Interviewer: The target is 30S ribosomal protein S17 from unclassified Mycoplasmatales, with this sequence: MNQVFTGTVIGLKNAKTATVELVTNRLHDKYRKLIKSKKKIQAHNENHELQVGDRVIIKSSRPYSATKRFLVIEKVKSAIPRGVVE

The starting minibinder is: SEAEERLVRRILRRLRVIRRAWRRAFRAVMRWKKNGGSEKEKERYLSILADLYEALQSLAQEYMEESESDDDRVPIRIFTLIIWVEELKDFVEQ

Predicted complex (target, then binder):
């Protein structure tokens, strides 16, 4: 079963392994708060140029190793400009 | 297959509607922040973004449950917009 998640790179173990903090949002109230549930996983990074803080899309995969069961499929560019106009 | 093609067309059509709504919300939020970011309108923007988030999550679930393809391009489109909704929500909350 392949499931897709979003996350933030919080560590780079080596060139092919990223530690990603998965963020699962559940809408607790109808219009107000996404309640974040966070989990740390290791994801395989075949060819993306990642830095800590990057937002990524990952999917579950067959294990690359005992602890590496996810694959990075995209690095997402932020839509919010830095230094937001006041 | 024909069923997969119909699914993808339906998903992408709905995604275009949501993306257009996100763009309208993005422009409104940017104007709102430029005009001082009054608390009066903050709840309205958060409600709009929560609705878009729910619609995108439902769309993602529908695609992932029904698709027979292992192509990542459709999931990437959906989840990119999910990330953008989350970012805009965080920006509104600042």
């Amino acid at each position: 079963m392949n499931q897709v998640f979003t996350g933030t790179v919080i560590g780079l173990k080596n060139a092919k392994t990223a530690t990603v903090e998965l963020v699962t949002n559940r809408l607790h109230d109808k219009y107000r708060k996404l309640i974040k549930s966070k989990k740390k996983i290791q994801a395989h990074n075949e060819n993306h140029e990642l830095q800590v803080g990057d937002r990524v899309i990952i999917k579950s995969s067959r294990p690359y190793s005992a602890t590496k069961r996810f694959l990075v499929i995209e690095k997402v560019k932020s839509a919010i400009p830095r230094g937001v106009v006041e | 297959s024909e069923a997969e093609e119909r699914l993808v067309r339906r998903i992408l059509r709905r995604l275009r509607v949501i993306r257009r709504a996100w763009r309208r919300a993005f422009r409104a939020v940017m104007r709102w922040k430029k005009n001082g970011g009054s608390e009066k309108e903050k709840e309205r923007y958060l409600s709009i973004l929560a609705d878009l988030y729910e619609a995108l999550q439902s769309l993602a679930q529908e695609y992932m449950e029904e698709s027979e393809s292992d192509d990542d391009r459709v999931p990437i489109r959906i989840f990119t917009l999910i990330i953008w909704v989350e970012e805009l929500k965080d920006f509104v909350e600042q």

Designer: None of these binders has been made or tested, so structures and binding effects alike are predictions.

Interviewer: The first mutant changes the binder's third helix: Ile76 to Met, Phe79 to Val and Thr80 to Leu. How does it fare?

Designer: It ranks far lower than the start. Originally, Ile76 rests against target Ile73 and Glu74, Phe79 covers target Val4, Thr6 and Ile57, and Thr80 only grazes the target. The mutant cannot be placed reliably, so its contacts are unknown and no single replacement can be blamed.

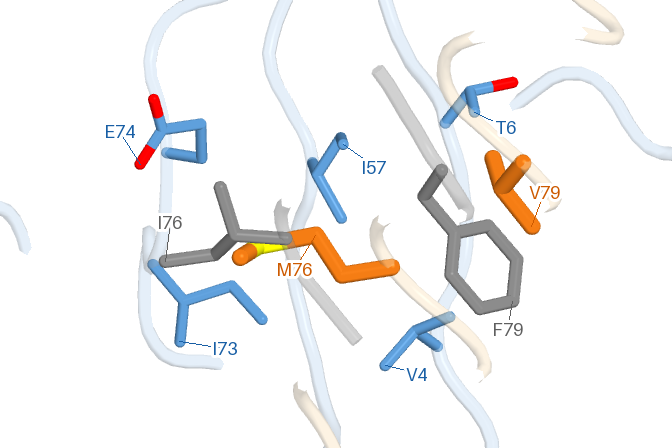
Ile76 to Met and Phe79 to Val near target Val4, Thr6, Ile57, Ile73 and Glu74, with old side chains gray, new ones orange and target residues blue. Here and below, any dashes link polar atoms that lie close in one sampled model; the text counts only contacts that most of the models share.

Interviewer: What about Arg19 to Lys, in the first helix?

Designer: That is predicted to be tolerated, with no real gain. The positive charge is preserved, and neither side chain makes lasting contact with the target.

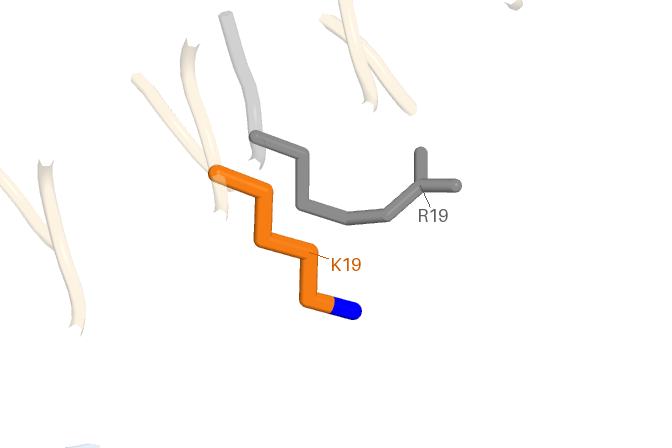
Arg19 to Lys, with no target residue close enough to show.

Interviewer: And Phe26 to Tyr, further along that helix?

Designer: Predicted affinity is essentially unchanged. Phe26 lies against target Ile80 and Pro81, while tyrosine keeps only Ile80. The site seems to accept the added hydroxyl without benefiting from it.

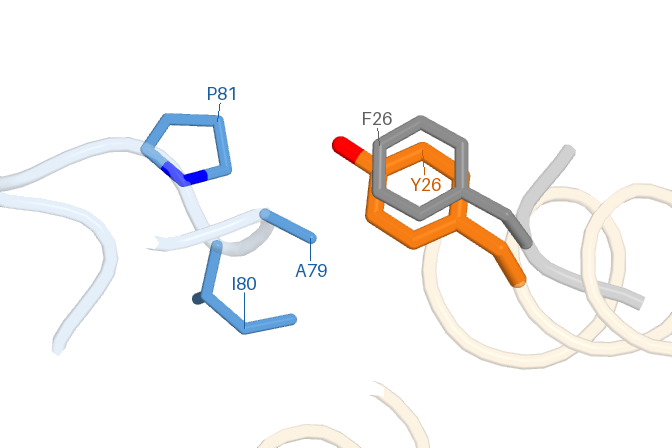
Phe26 to Tyr beside target Ala79, Ile80 and Pro81.

Interviewer: Suppose Leu46 to Gln, in the second helix, accompanies Phe79 to Leu and Glu86 to Gln.

Designer: That mutant is a poorer predicted binder. Leu79 touches the same target residues as phenylalanine, and position 46 has no regular contact in either form. Glu86 has a hydrogen bond to target Asn25 and a salt bridge to target Arg55, whereas neutral glutamine merely brushes Arg55. Binder Glu54 also leaves target Leu27. With the replacements combined, the cause remains open.

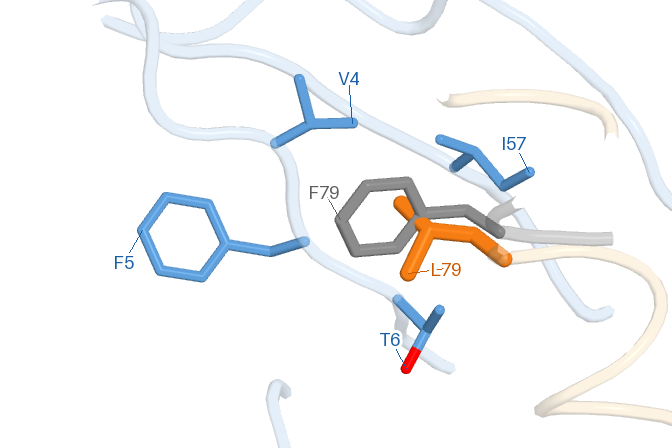
Phe79 to Leu against target Val4, Phe5, Thr6 and Ile57.

Interviewer: How does Trp84 to Met do, in the third helix?

Designer: It ranks about level with the start. Tryptophan hydrogen-bonds to the backbone of target Lys77 and leans on target Ala79. Methionine has no side-chain donor and holds neither contact, so these interactions appear dispensable here.

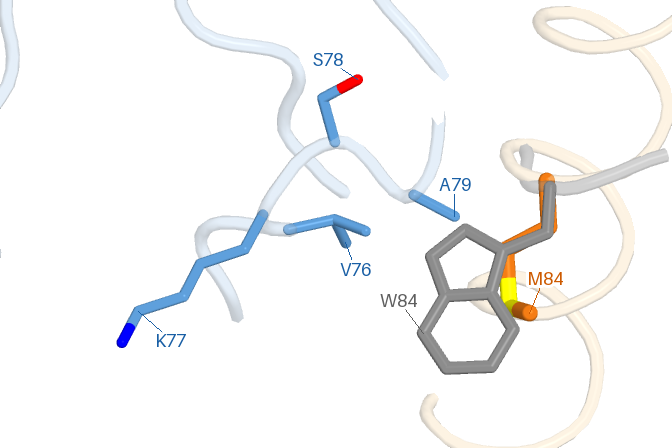
Trp84 to Met near target Val76, Lys77, Ser78 and Ala79.

Interviewer: Now take Met30 to Ile and Lys34 to Ile in the first helix, with Glu86 to His.

Designer: The combination is predicted to be tolerated, but no better. Met30 skims target Ile80 and Pro81, while Ile30 settles against target Val84. Position 34 stays clear of the target. His86 gives up the Arg55 salt bridge but still hydrogen-bonds to Asn25, and binder Phe91 picks up target Val85. These changes may offset one another, or each may matter little.

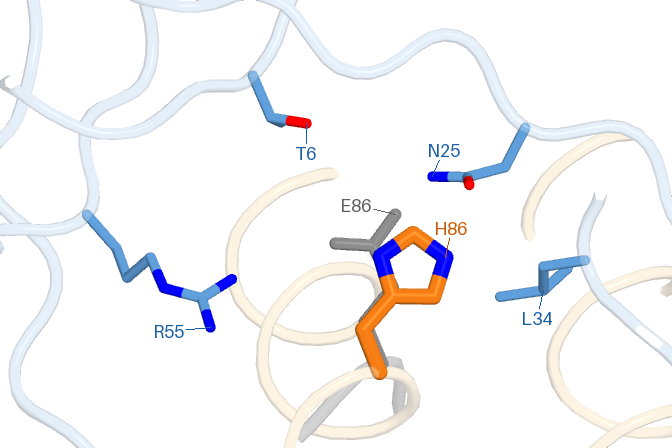
Glu86 to His among target Thr6, Asn25, Leu34 and Arg55.

Interviewer: What does Ala28 to Lys do in the first helix?

Designer: The ranking hardly moves. Neither residue engages the target. Binder Phe91 again reaches target Val85, with no evident benefit.

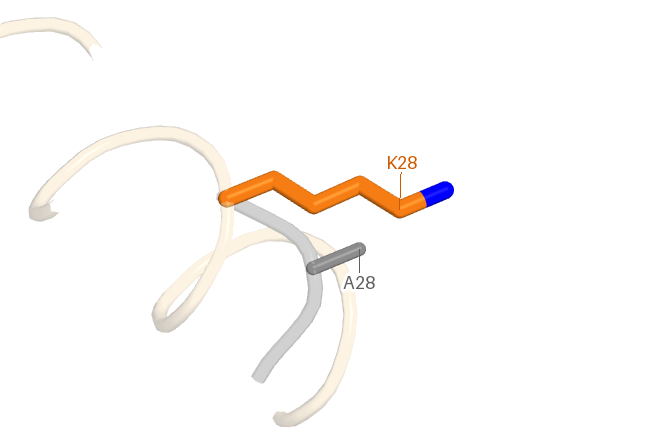
Ala28 to Lys, with no target residue near enough to draw.

Interviewer: And Ile83 to Tyr, in the third helix?

Designer: Predicted affinity decreases. Isoleucine fits among target Thr6, Arg55 and Val76. Tyrosine retains Arg55 and Val76 but loses Thr6, and a new contact between binder Glu87 and target Ile80 does not compensate. Since this replacement comes alone, I infer that a compact, branched side chain suits the spot better than a long ring with a polar tip.

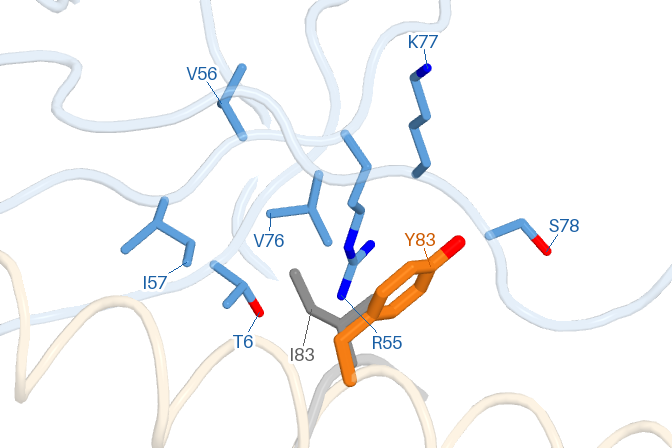
Ile83 to Tyr near target Thr6, Arg55, Ile57 and Val76.

Interviewer: What happens with Ile76 to Met, Phe79 to Tyr and Lys89 to Glu, all in that helix?

Designer: This mutant is predicted to bind more weakly. Met76 and Tyr79 keep their predecessors' partners. Lys89 lies along target Leu34, but the shorter glutamate loses touch with the target, and binder Glu54 slips off target Leu27. Losing that nonpolar contact with Leu34 could contribute, though so could a subtly poorer fit at 76 or 79.

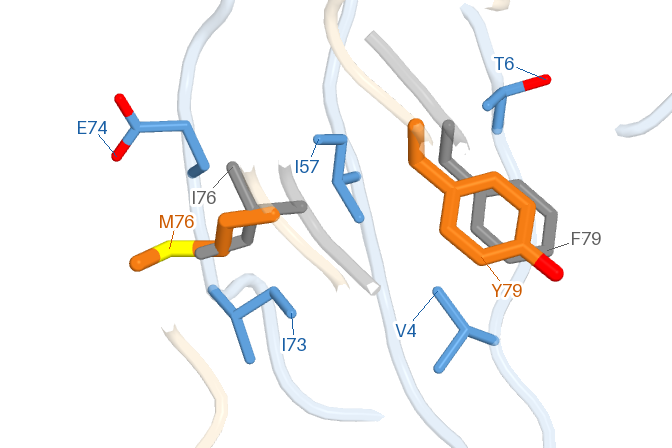
Phe79 to Tyr and Ile76 to Met by target Val4, Thr6, Ile57, Ile73 and Glu74.

Interviewer: How about Lys34 to His alone?

Designer: Its predicted binding is comparable to the start's. Lysine has no stable partner, while histidine touches the target's own Glu86, its last residue. Chain ends are often mobile, which may be why this adds so little.

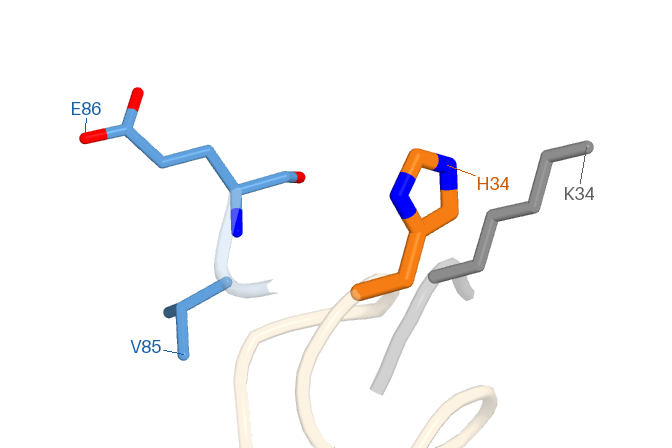
Lys34 to His beside target Val85 and Glu86.

Interviewer: In the second helix, what comes of Ser47 to Val?

Designer: It is predicted to be neutral. Neither serine nor valine stays in contact with the target, so the extra nonpolar surface apparently goes unused.

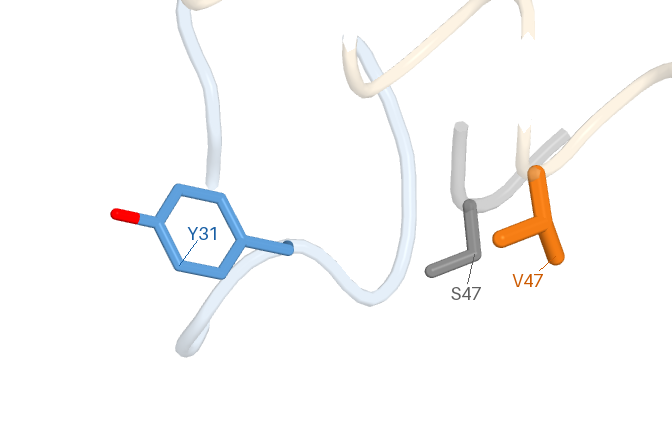
Ser47 to Val, with target Tyr31 nearby.

Interviewer: And Ser47 to Thr?

Designer: That also ranks about the same. Threonine combines serine's hydroxyl with valine's branching and likewise finds no partner. The starting sequence is still the best design so far.

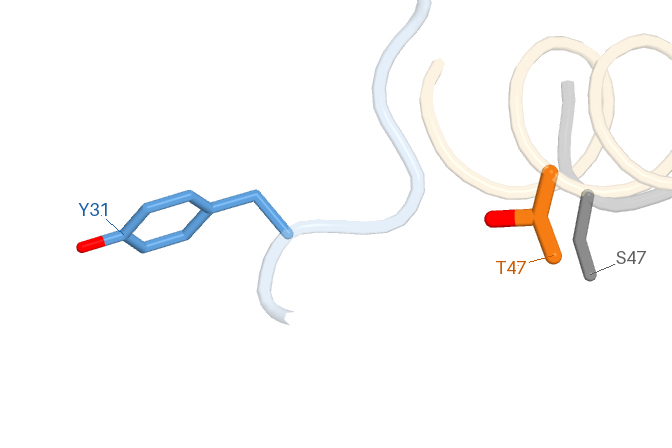
Ser47 to Thr in the vicinity of target Tyr31.

Interviewer: What does Glu86 to Leu do by itself?

Designer: Predicted affinity holds steady. Leucine rests on target Asn25 but forms neither the hydrogen bond nor the Arg55 salt bridge, and elsewhere binder Met64 meets target Met1. The charge at 86 thus seems optional in this design, which cautions against blaming the earlier glutamine mutant's decline on the salt bridge alone.

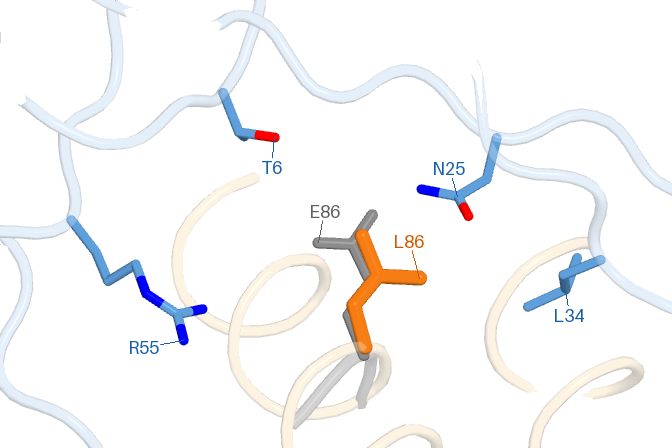
Glu86 to Leu among target Thr6, Asn25, Leu34 and Arg55.

Interviewer: Consider Glu43 to Val in the second helix, with Asp72 to Tyr and Phe79 to His in the third.

Designer: This is a better predicted binder and becomes the best design so far, with all three replacements carried forward. Asp72 touches target Lys59 and Ile73, forming a salt bridge with the lysine. Tyrosine sacrifices that bridge but keeps both neighbours, extends to target Met1 and Val4, and hydrogen-bonds to the backbone of target Asn2. Binder Tyr63 and Met64 also gather around Met1, with Met64 leaving Val4 and touching Asn2.

His79 still covers target Val4, Thr6 and Ile57, and position 43 has no persistent contact before or after. Broader coverage of the target's N-terminus is a plausible explanation, but Tyr72 cannot be credited separately.

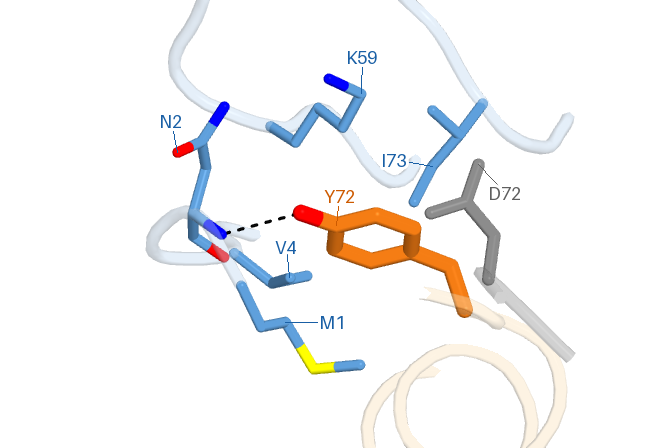
Asp72 to Tyr near target Met1, Asn2, Val4, Lys59 and Ile73.

Interviewer: On that background, what about Lys89 to Met?

Designer: Predicted affinity increases, so Met89 joins the best design so far. Lysine touches target Leu34 but holds its positive charge close to target Lys36. Methionine keeps Leu34, adds target Asn25 and carries no charge. It probably preserves the nonpolar contact that glutamate lost at this position while relieving lysine's repulsion.

The second helix changes partners too. Val43 meets target Arg32, Leu46 takes over Leu34 from Ala50 and Tyr53, and Ala50 replaces Glu54 against target Leu27.

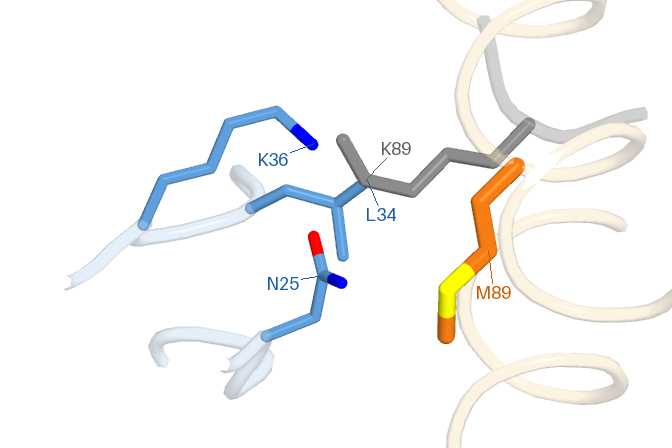
Lys89 to Met beside target Asn25, Leu34 and Lys36.

Interviewer: Then comes Tyr53 to Glu in the second helix, with Ile82 to Val and Glu93 to Phe in the third.

Designer: Together they are predicted to be damaging relative to the Met89 design. Tyr53 lies against target Asn25 and hydrogen-bonds to its backbone, and glutamate does neither. Val82 keeps target Thr6, and Phe93 keeps target Leu34. Meanwhile, binder Met89 loses Asn25, and His79 loses target Phe5 and its hydrogen bond to the backbone of target Val4. Losing the tyrosine is a reasonable suspect, though its effect is not isolated.

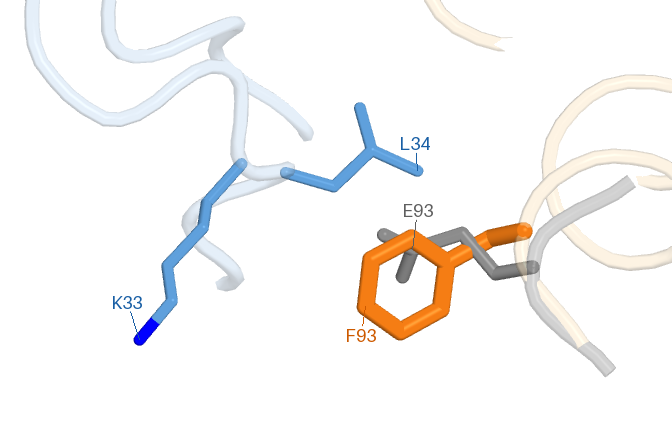
Glu93 to Phe next to target Lys33 and Leu34.

Interviewer: What of Ser69 to Glu, in a loop, plus Glu86 to Tyr and Phe91 to Met?

Designer: The mutant ranks lower than the best design so far. Position 69 only grazes target Met1 either way. Glu86, which now hydrogen-bonds to target Thr6 and pairs with Arg55, gives way to a ring lying against target Val23, Leu34, Lys36 and Arg55. Phe91 spans target Ile80, Val84 and Val85, but methionine reaches only Ile80. Binder Val43 and Leu46 also lose their partners. Since leucine and histidine were tolerated at 86 earlier, tyrosine's bulk or the reduced coverage at 91 may matter more than the missing charge.

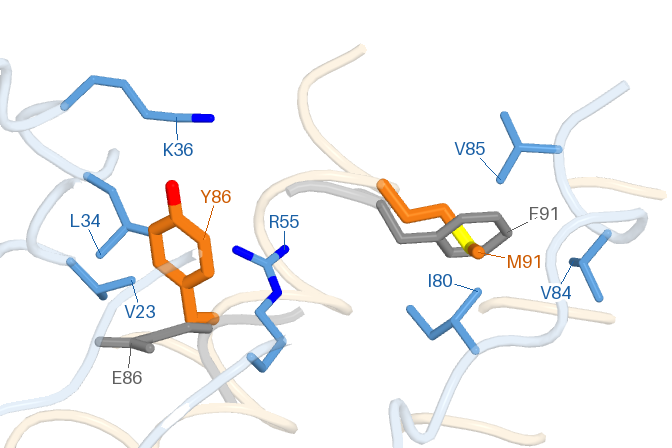
Glu86 to Tyr and Phe91 to Met near target Val23, Leu34, Lys36, Arg55, Ile80, Val84 and Val85.

Interviewer: And Val43 to Leu?

Designer: Predicted binding stays about the same. Both side chains lean on target Arg32, so the extra length seems to offer nothing, and valine stays.

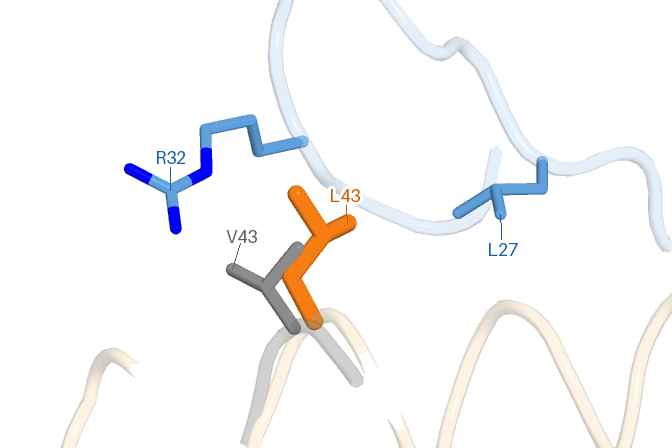
Val43 to Leu near target Leu27 and Arg32.

Interviewer: Which design is best overall?

Designer: The one carrying Glu43 to Val, Asp72 to Tyr, Phe79 to His and Lys89 to Met. It ranks higher than the start, with a confidently predicted interface: SEAEERLVRRILRRLRVIRRAWRRAFRAVMRWKKNGGSEKEKVRYLSILADLYEALQSLAQEYMEESESDDYRVPIRIHTLIIWVEELMDFVEQ

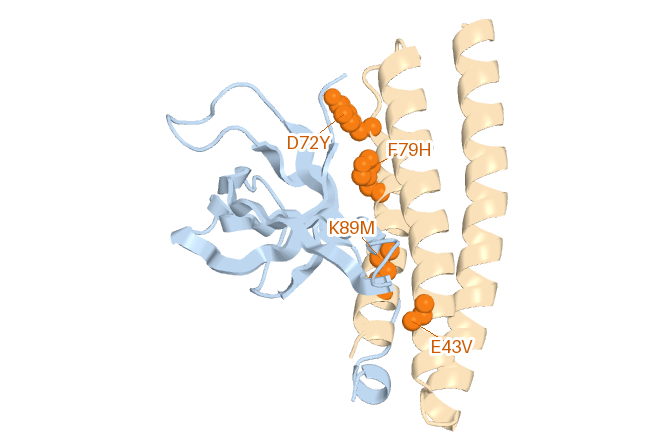
The final complex, with the target pale blue, the binder pale orange and side chains that differ from the start as orange spheres.

Interviewer: So what does this target want from a binder?

Designer: The predictions favor a third helix laid across the target's strands. The clearest preferences are for compact, branched Ile83 among target Thr6, Arg55 and Val76, and uncharged, flexible Met89 against target Asn25 and Leu34. They also favor Tyr72 at the target's N-terminus with His79 over target Val4, Thr6 and Ile57, although these arrive together, along with Val43.

Less directly, they support keeping Ile76 against target Ile73 and Glu74, and aromatic side chains at 53, by target Asn25, and at 91, across target Ile80, Val84 and Val85. Binder Glu86, Glu87 and Asp90 complement target Arg55 and Lys36, though the charge at 86 and Trp84's hydrogen bond both look expendable in the starting design.

The predictions argue against tyrosine at 83 and a positive charge at 89, next to target Lys36. Methionine at 76, and valine, leucine or tyrosine at 79, deserve caution because they appear only in lower-ranking combinations. Little is expected from changing binder positions 19, 28 or 47, which make no lasting contact with the target.